A nanobody against a Clostridiaceae FeS cluster biogenesis domain

The target is an FeS cluster biogenesis domain-containing protein from Clostridiaceae, and the sequence used here may be just one of its domains. The site is a surface of strands and adjoining loops, with hydrophobic and polar side chains close together. All structures and outcomes here come from prediction, and none from experiment.

Target sequence: MNIQIDEKVKNFLKKKEKETLTVELQVSDSCCIPASLPHVVMEQPKEPEKYDQFDVEGFTVYVYKGAVVKNALRLVLNNYILFKEIEVEGIQIL

Starting nanobody: DVQLVESGGGLVQPGGSLRLSCAASESIAGIRFLAWYRQGPGEQRELVAVINLGGTGFYADSVKGRFTISRDNAKNMVYLLMSNLRPEDTAVYYCNRLNAGPWGQGTQVTVSS

In silico complex, binder last:
């Protein structure tokens, strides 16, 4: 799997003293709303057996086994008015 | 579309507390960012607090340390706990998805001695 971590994300992780990224899929309870959204947290997963583990440039990246990666999985830092959030690109939701 | 209805506003003295509630018509479990906004008399609506999918809250500098946003996905509720209220917190408060419209009626908070 091709995993890319933007420099801004690496710097953000270093500032937060974190070494781990977990790419989850959050599931809506409603059948008629978009089913799953990728969500990134800076913690180890509670159920590690549901994730594939990768070592990328000294960071540990867990990716949910159900995630379909189209080309490459890219971790980006997005700026919102009040906060910054690590997000992921390249996951196709079925 | 998810409908969000605000409640819990009222008249309160400076230094007091209120908890605002926001009831959603559908599941909020998949909504990435939920937010509280406020609009004071003659002012533009401003973002007050945001909560992400993981339950982490983010706040405007004017309310940091005094306001707490929370979400209860099981009850489809968003809350804003306001403490140490000041007269400048007087506004109509709105709940919505971040950067979304349309807006509900809001709930009036008035802080006055």
């Amino acid at each position: 799997m091709n995993i890319q971590i933007d420099e801004k994300v690496k710097n953000f992780l270093k500032k937060k003293e974190k070494e781990t990224l977990t790419v989850e899929l959050q599931v809506s309870d409603s059948c008629c709303i978009p089913a799953s959204l990728p969500h990134v947290v800076m913690e180890q997963p509670k159920e590690p057996e549901k994730y594939d583990q990768f070592d990328v440039e000294g960071f540990t990246v867990y990716v949910y086994k159900g995630a379909v990666v189209k080309n490459a999985l890219r971790l980006v830092l997005n700026n919102y008015i009040l906060f910054k959030e690590i997000e992921v690109e390249g996951i196709q939701i079925l | 579309d998810v409908q969000l209805v605000e409640s819990g506003g009222g008249l309160v003295q400076p230094g007091g507390s209120l908890r605002l509630s926001c009831a959603a018509s559908e599941s909020i479990a998949g909504i990435r960012f939920l937010a509280w906004y406020r609009q004071g008399p003659g002012e533009q609506r401003e973002l007050v607090a945001v909560i992400n999918l993981g339950g982490t809250g983010f706040y405007a500098d004017s309310v940091k340390g005094r306001f707490t946003i929370s979400r209860d996905n099981a009850k489809n509720m968003v809350y804003l706990l306001m403490s140490n209220l000041r007269p400048e917190d007087t506004a109509v408060y709105y709940c919505n998805r971040l950067n979304a419209g349309p807006w509900g009626q809001g709930t009036q908070v008035t802080v006055s001695s």

Numbering runs sequentially along each chain, without an antibody scheme. At the start, the binder's Phe33, Leu47, Val50, Phe58 and Leu98 cover a hydrophobic stretch of the target, Tyr80 to Phe83. Nearby, its Arg32, Asn52 and Leu53 meet the target's Pro38, Glu85 and His39, respectively. Each variant is made from and compared with the parent, the best design up to that point.

We begin in CDR3 with Leu98 to Phe. The leucine rests against the target's Tyr80 and Phe83. The change seems to hurt predicted binding, and the parent stays. No reliable placement emerges for the variant, so I can only infer that a rigid ring fits between those aromatics less well than leucine does.

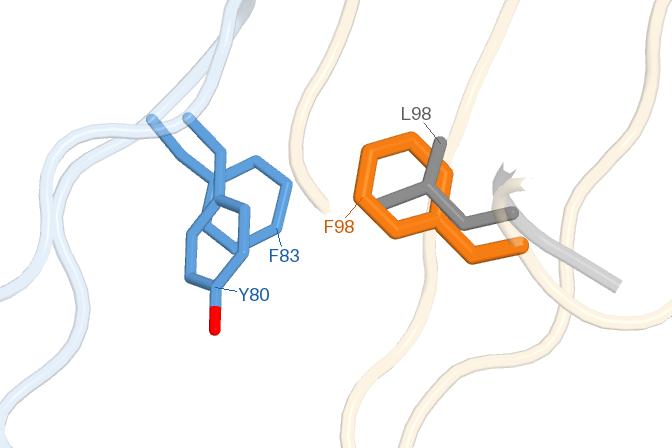
Leu98 to Phe beside target Tyr80 and Phe83, with the old side chain gray, the new one orange and target residues blue, as in all close-ups. Only one of the repeated predictions is pictured each time, with dashes for its possible hydrogen bonds; only those that persist from model to model count as bonds in the text.

The next variant combines Phe33 to Ile in CDR1 with Tyr59 to His in CDR2. Phe33 lies against the target's Tyr80, Phe83 and Glu85, while Tyr59 only grazes Leu82. With both in place, predicted binding falls, and neither is kept. The docking becomes uncertain. Losing the well-engaged ring at 33 is the likelier cause, though the two changes are not separated.

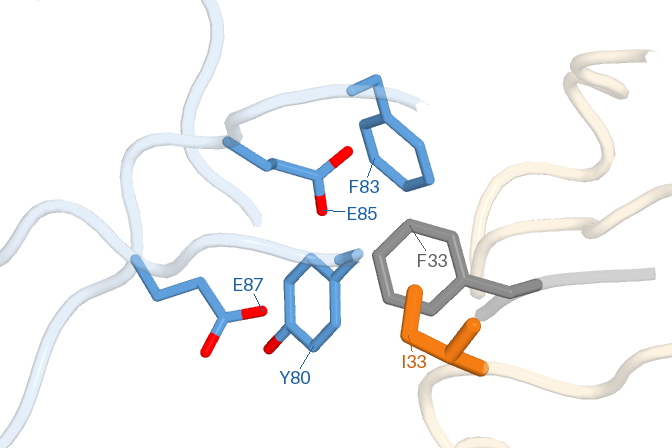
Phe33 to Ile, with target Tyr80, Phe83, Glu85 and Glu87.

Val50 to Pro alters a CDR2 residue that touches the target's Phe83. Predicted affinity is higher than the parent's, so this becomes the new parent. Proline keeps the Phe83 contact and adds Leu82. Its compact ring probably suits this nonpolar surface, and it may also steady the backbone.

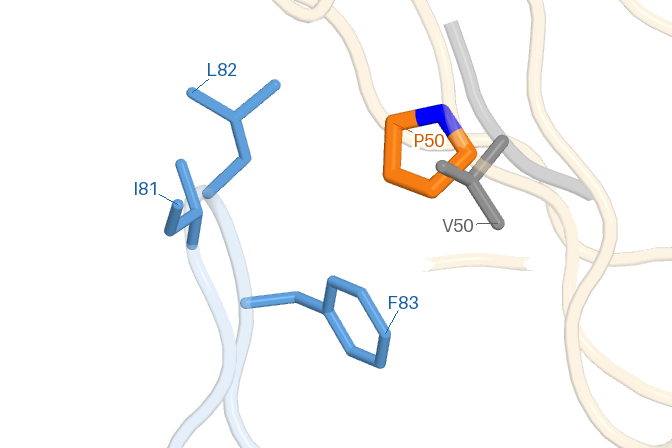
Val50 to Pro, with target Ile81, Leu82 and Phe83.

Phe58, also in CDR2, leans on the same target Phe83. When Phe58 to Asn is introduced, modelled binding declines sharply, and the phenylalanine stays. The complex is no longer well defined. A small polar amide is presumably a poor replacement for a broad ring against an aromatic partner.

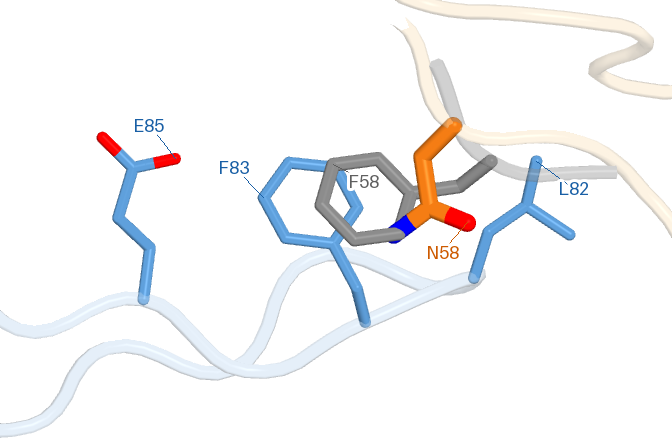
Phe58 to Asn, with target Leu82, Phe83 and Glu85.

Here Pro50 to Phe, Leu53 to Tyr and Leu98 to Gln are examined together. In the parent, Pro50 meets the target's Leu82 and Phe83, Leu53 meets Gln26, Leu37 and His39, and Leu98 meets Tyr80 and Phe83. Predicted binding is greatly diminished, and the set is dropped. With no dependable structure, crowding at 50 or 53 and added polarity at 98 all remain plausible causes.

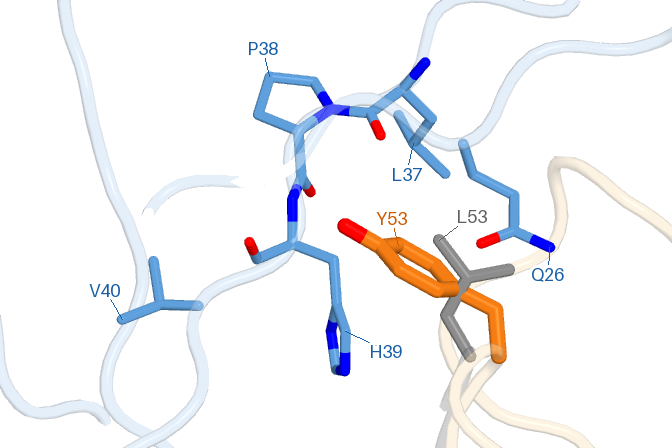
Leu53 to Tyr, with the variant laid onto the earlier design's pose, near target Gln26, Leu37, Pro38, His39 and Val40.

Phe33 to Pro and Leu98 to Tyr replace two residues that share the target's Tyr80 and Phe83, with Phe33 also reaching Glu85. The pair seems to hurt predicted binding badly and is discarded. The nanobody finds no settled position. Proline may leave a gap where the ring was, and tyrosine may be too bulky at 98.

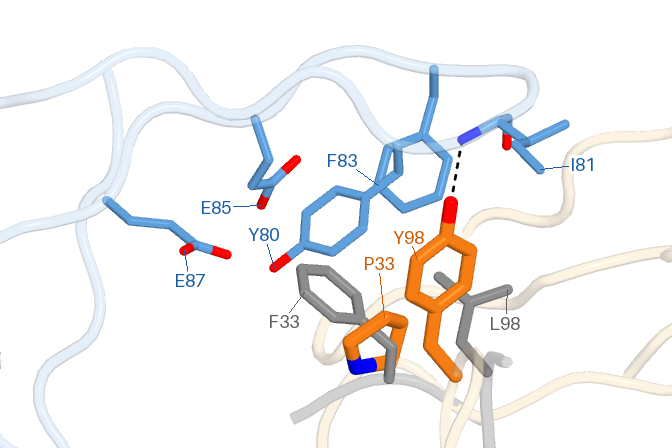
Phe33 to Pro and Leu98 to Tyr, with target Tyr80, Ile81, Phe83, Glu85 and Glu87.

Gly30 to Leu in CDR1 comes with Gly54 to Ser in CDR2. These glycines only brush the target, at Leu37 and His39 respectively. With the two side chains in place, predicted binding rises steeply, and both enter the parent. Leu30 spreads across the target's Gln26, Val27, Ser28, Ala35 and Ser36. Ser54 sits against His39 and hydrogen-bonds to it through both backbone and side chain. Each fills previously unused space, so this variant alone cannot divide the credit.

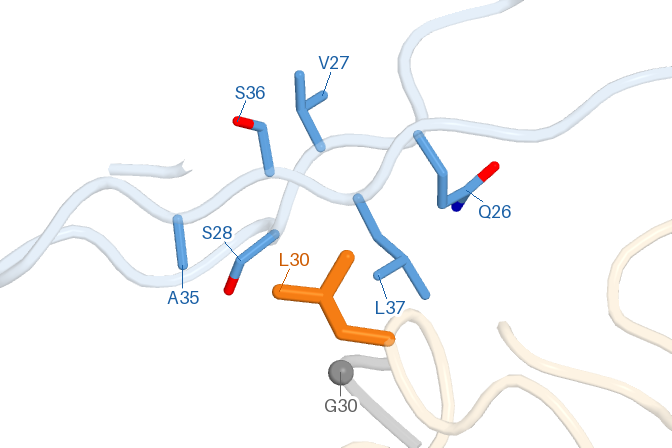
Gly30 to Leu, with target Gln26, Val27, Ser28, Ala35, Ser36 and Leu37.

Next come Phe33 to Met, Leu53 to Gly and Ser54 to Asp. Phe33 contacts the target's Tyr80, Phe83 and Glu85, Leu53 now contacts Gln26 and His39, and Ser54 bonds to His39. Predicted affinity is far lower than the parent's, and none is retained. The binding mode is unresolved. Losing a ring, removing a leucine side chain and adding a charge could each be responsible.

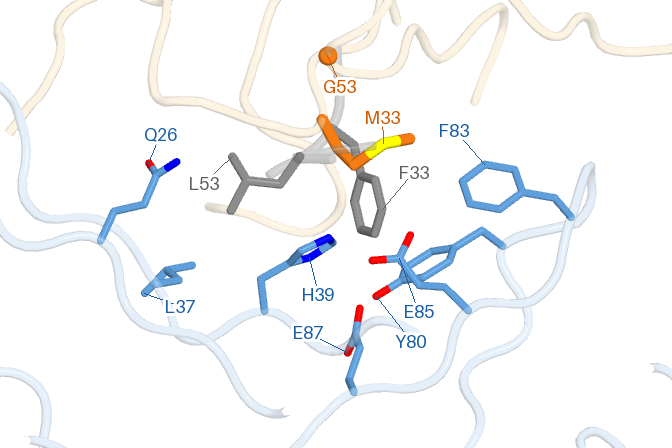
Phe33 to Met and Leu53 to Gly, with target Gln26, Leu37, His39, Tyr80, Phe83, Glu85 and Glu87.

Asn99 in CDR3 has no persistent contact with the target. When Asn99 to Asp is introduced, computed binding holds about steady, and the parent is unchanged. The aspartate finds no lasting partner either, which probably explains why the charge matters so little.

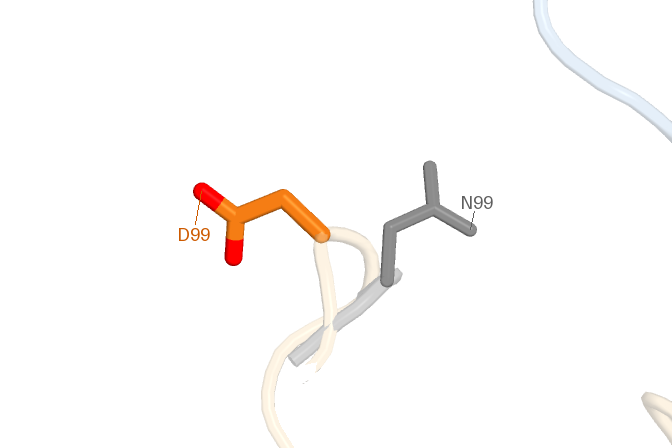
Asn99 to Asp, with no target residue close enough to draw.

Here Phe58 to Leu is examined with Leu98 to Phe. Both original residues touch the target's Phe83, and Leu98 also touches Tyr80. Predicted binding is much weakened, so the swap is rejected. The model cannot place this variant with confidence. Phe98 was already unfavorable alone in an earlier parent, and moving a ring from 58 to 98 apparently does not preserve the fit around Phe83.

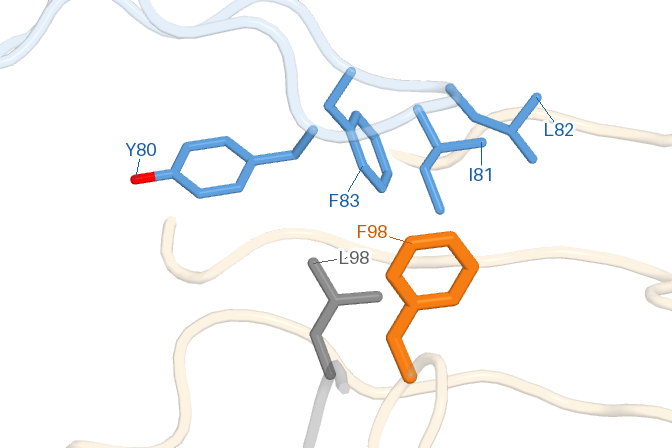
Leu98 to Phe, with target Tyr80, Ile81, Leu82 and Phe83.

Ser54 to Gly removes the side chain that touches and hydrogen-bonds to the target's His39. The change seems to do little to predicted binding, and the parent keeps its serine. Glycine still makes the backbone hydrogen bond to His39. The hydroxyl therefore looks dispensable, which points to Leu30 as the main source of the earlier large gain.

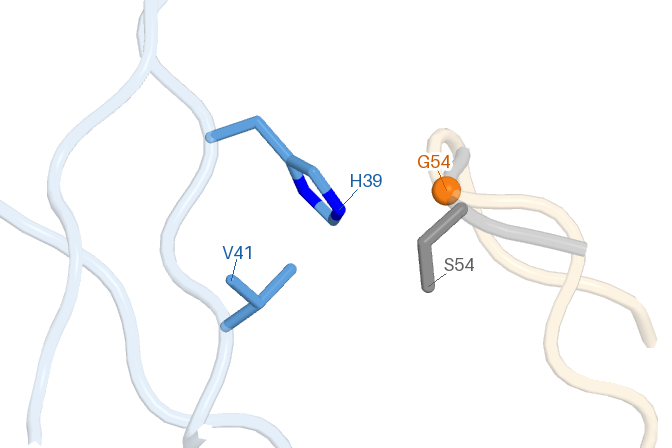
Ser54 to Gly, with target His39 and Val41.

Asn52 to Ser shortens a CDR2 residue that lies against the target's Glu85 and hydrogen-bonds to it. With serine in place, modelled binding falls steeply, and Asn52 stays. Ser52 has no stable contact with the target. Serine can donate a hydrogen bond too, so the likely problem is reach: the longer amide gets to the carboxylate and the hydroxyl does not.

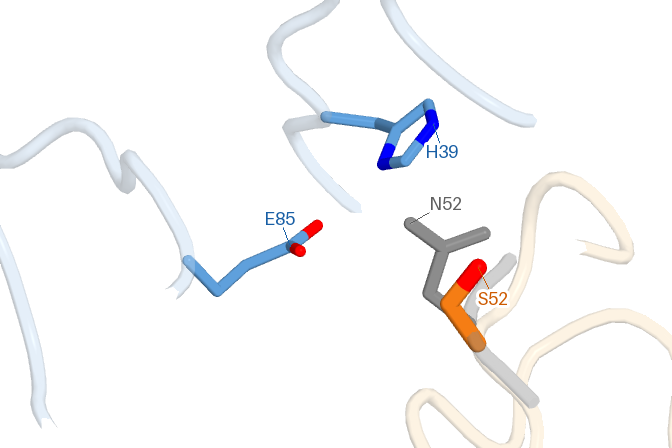
Asn52 to Ser, with target His39 and Glu85.

Arg32 to Tyr replaces a CDR1 residue that rests on the target's Leu37 and hydrogen-bonds to the backbone of Pro38. Predicted affinity is lower, and the arginine is kept. Tyrosine holds on to Leu37 and both touches and hydrogen-bonds to Glu85, while the binder's Leu53 picks up Leu37. The Pro38 bond is gone, however, and I suspect it is worth more than another bond to a glutamate that Asn52 already engages.

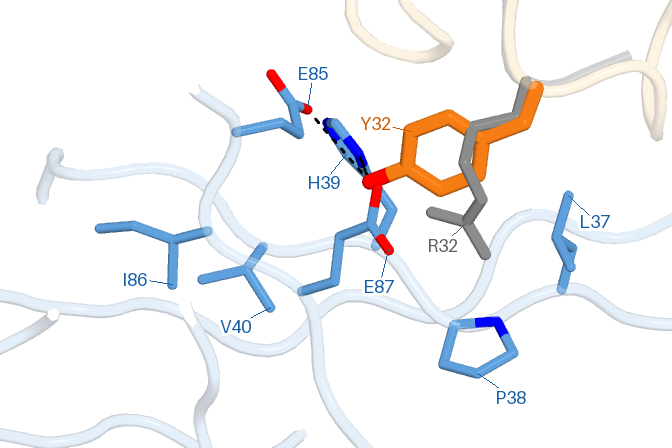
Arg32 to Tyr, with target Leu37, Pro38, His39, Val40, Glu85, Ile86 and Glu87.

Leu30 to Ile is paired with Phe58 to Arg. Leu30 covers the target's Gln26 to Ser28, Ala35 and Ser36, and Phe58 contacts Phe83. When these are introduced, predicted binding declines heavily, and the parent stands. No trustworthy arrangement is found. A charge replacing the ring at 58 is a natural suspect, given the asparagine result, but isoleucine's different branching may also fit poorly at 30.

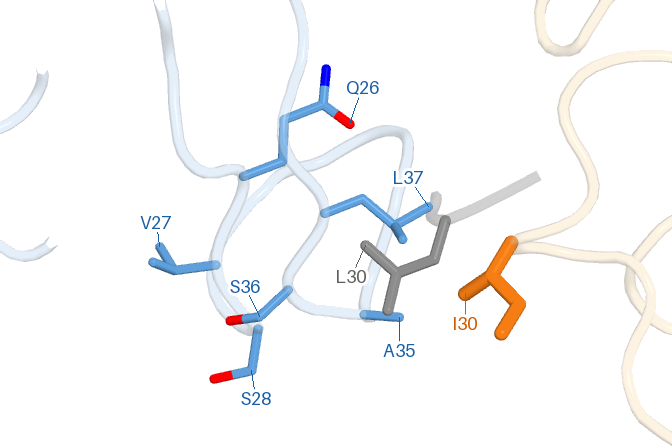
Leu30 to Ile, with target Gln26, Val27, Ser28, Ala35, Ser36 and Leu37.

Here Ala29 to Asn, Phe33 to His and Asn99 to Asp are examined. Ala29 skims the target's Gln26 and Val27, Phe33 lies on Tyr80, Phe83 and Glu85, and Asn99 has no regular partner. Predicted binding is enhanced, and all three are carried forward. His33 preserves those ring contacts and adds a hydrogen bond to Glu85, which suits a spot where aromatic and acidic residues meet. Asn29 settles against the target's Asp29, and the binder's Ser27 gains a hydrogen bond to that aspartate. Asp99 remains unengaged and was neutral alone, so the gain probably comes from Asn29, His33 or both.

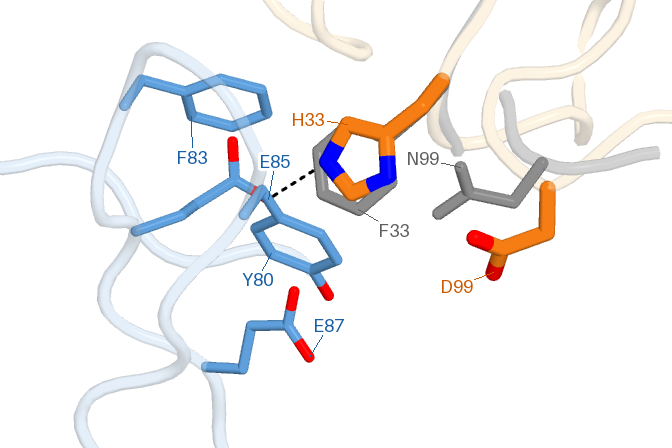
Phe33 to His and Asn99 to Asp, with target Tyr80, Phe83, Glu85 and Glu87.

Another variant combines Asn29 to His, Phe58 to Tyr and Tyr59 to Val. The parent's residues touch the target's Asp29, Phe83 and, only lightly, Leu82, respectively. The changes seem to hurt predicted binding and are not adopted. Tyr58 still meets Phe83 and Val59 still grazes Leu82, but His29 shifts to the target's Ser28. The hydrogen bonds from the binder's Ser27 to Asp29 and from Ser54 to His39 both disappear. Loosening around the target's Asp29 may explain the loss, though no single change can be blamed.

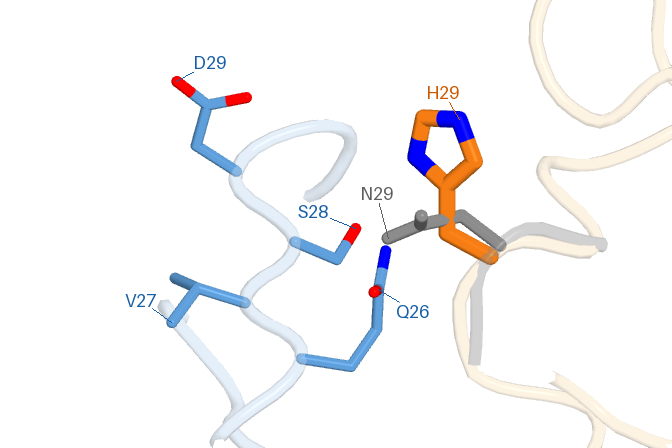
Asn29 to His, with target Gln26, Val27, Ser28 and Asp29.

The best design overall carries Ala29 to Asn, Gly30 to Leu, Phe33 to His, Val50 to Pro, Gly54 to Ser and Asn99 to Asp. It is predicted to bind far better than the starting nanobody, with a confidently modelled interface.

Final nanobody: DVQLVESGGGLVQPGGSLRLSCAASESINLIRHLAWYRQGPGEQRELVAPINLSGTGFYADSVKGRFTISRDNAKNMVYLLMSNLRPEDTAVYYCNRLDAGPWGQGTQVTVSS

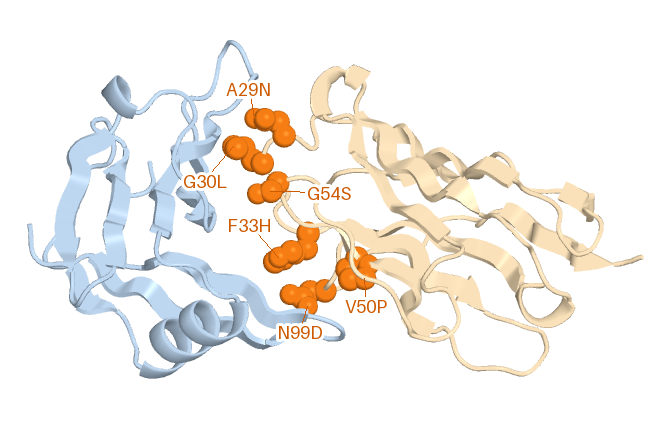
The whole final complex, with the target pale blue, the binder pale orange and side chains that differ from the start as orange spheres.

The predictions favor a snug nonpolar cover for the target's Tyr80 to Phe83, supplied by the binder's Leu47, Pro50, Phe58 and Leu98. They favor a ring at 33, with histidine also able to bond to Glu85, along with asparagine at 52 to reach that glutamate and arginine at 32 for the Pro38 backbone. Leucine at 30 extends the interface over the target's Gln26, Ser28 and Ala35, Leu53 covers Gln26 and His39, and the binder's Ser27 and Asn29 engage the target's Asp29. Position 54 accepts serine or glycine, and 99 accepts asparagine or aspartate. The clearest things to avoid are a small polar residue at 58, a shorter side chain at 52, phenylalanine at 98 and tyrosine at 32. Non-aromatic residues at 33 also look unfavorable, though they were tried only alongside other changes.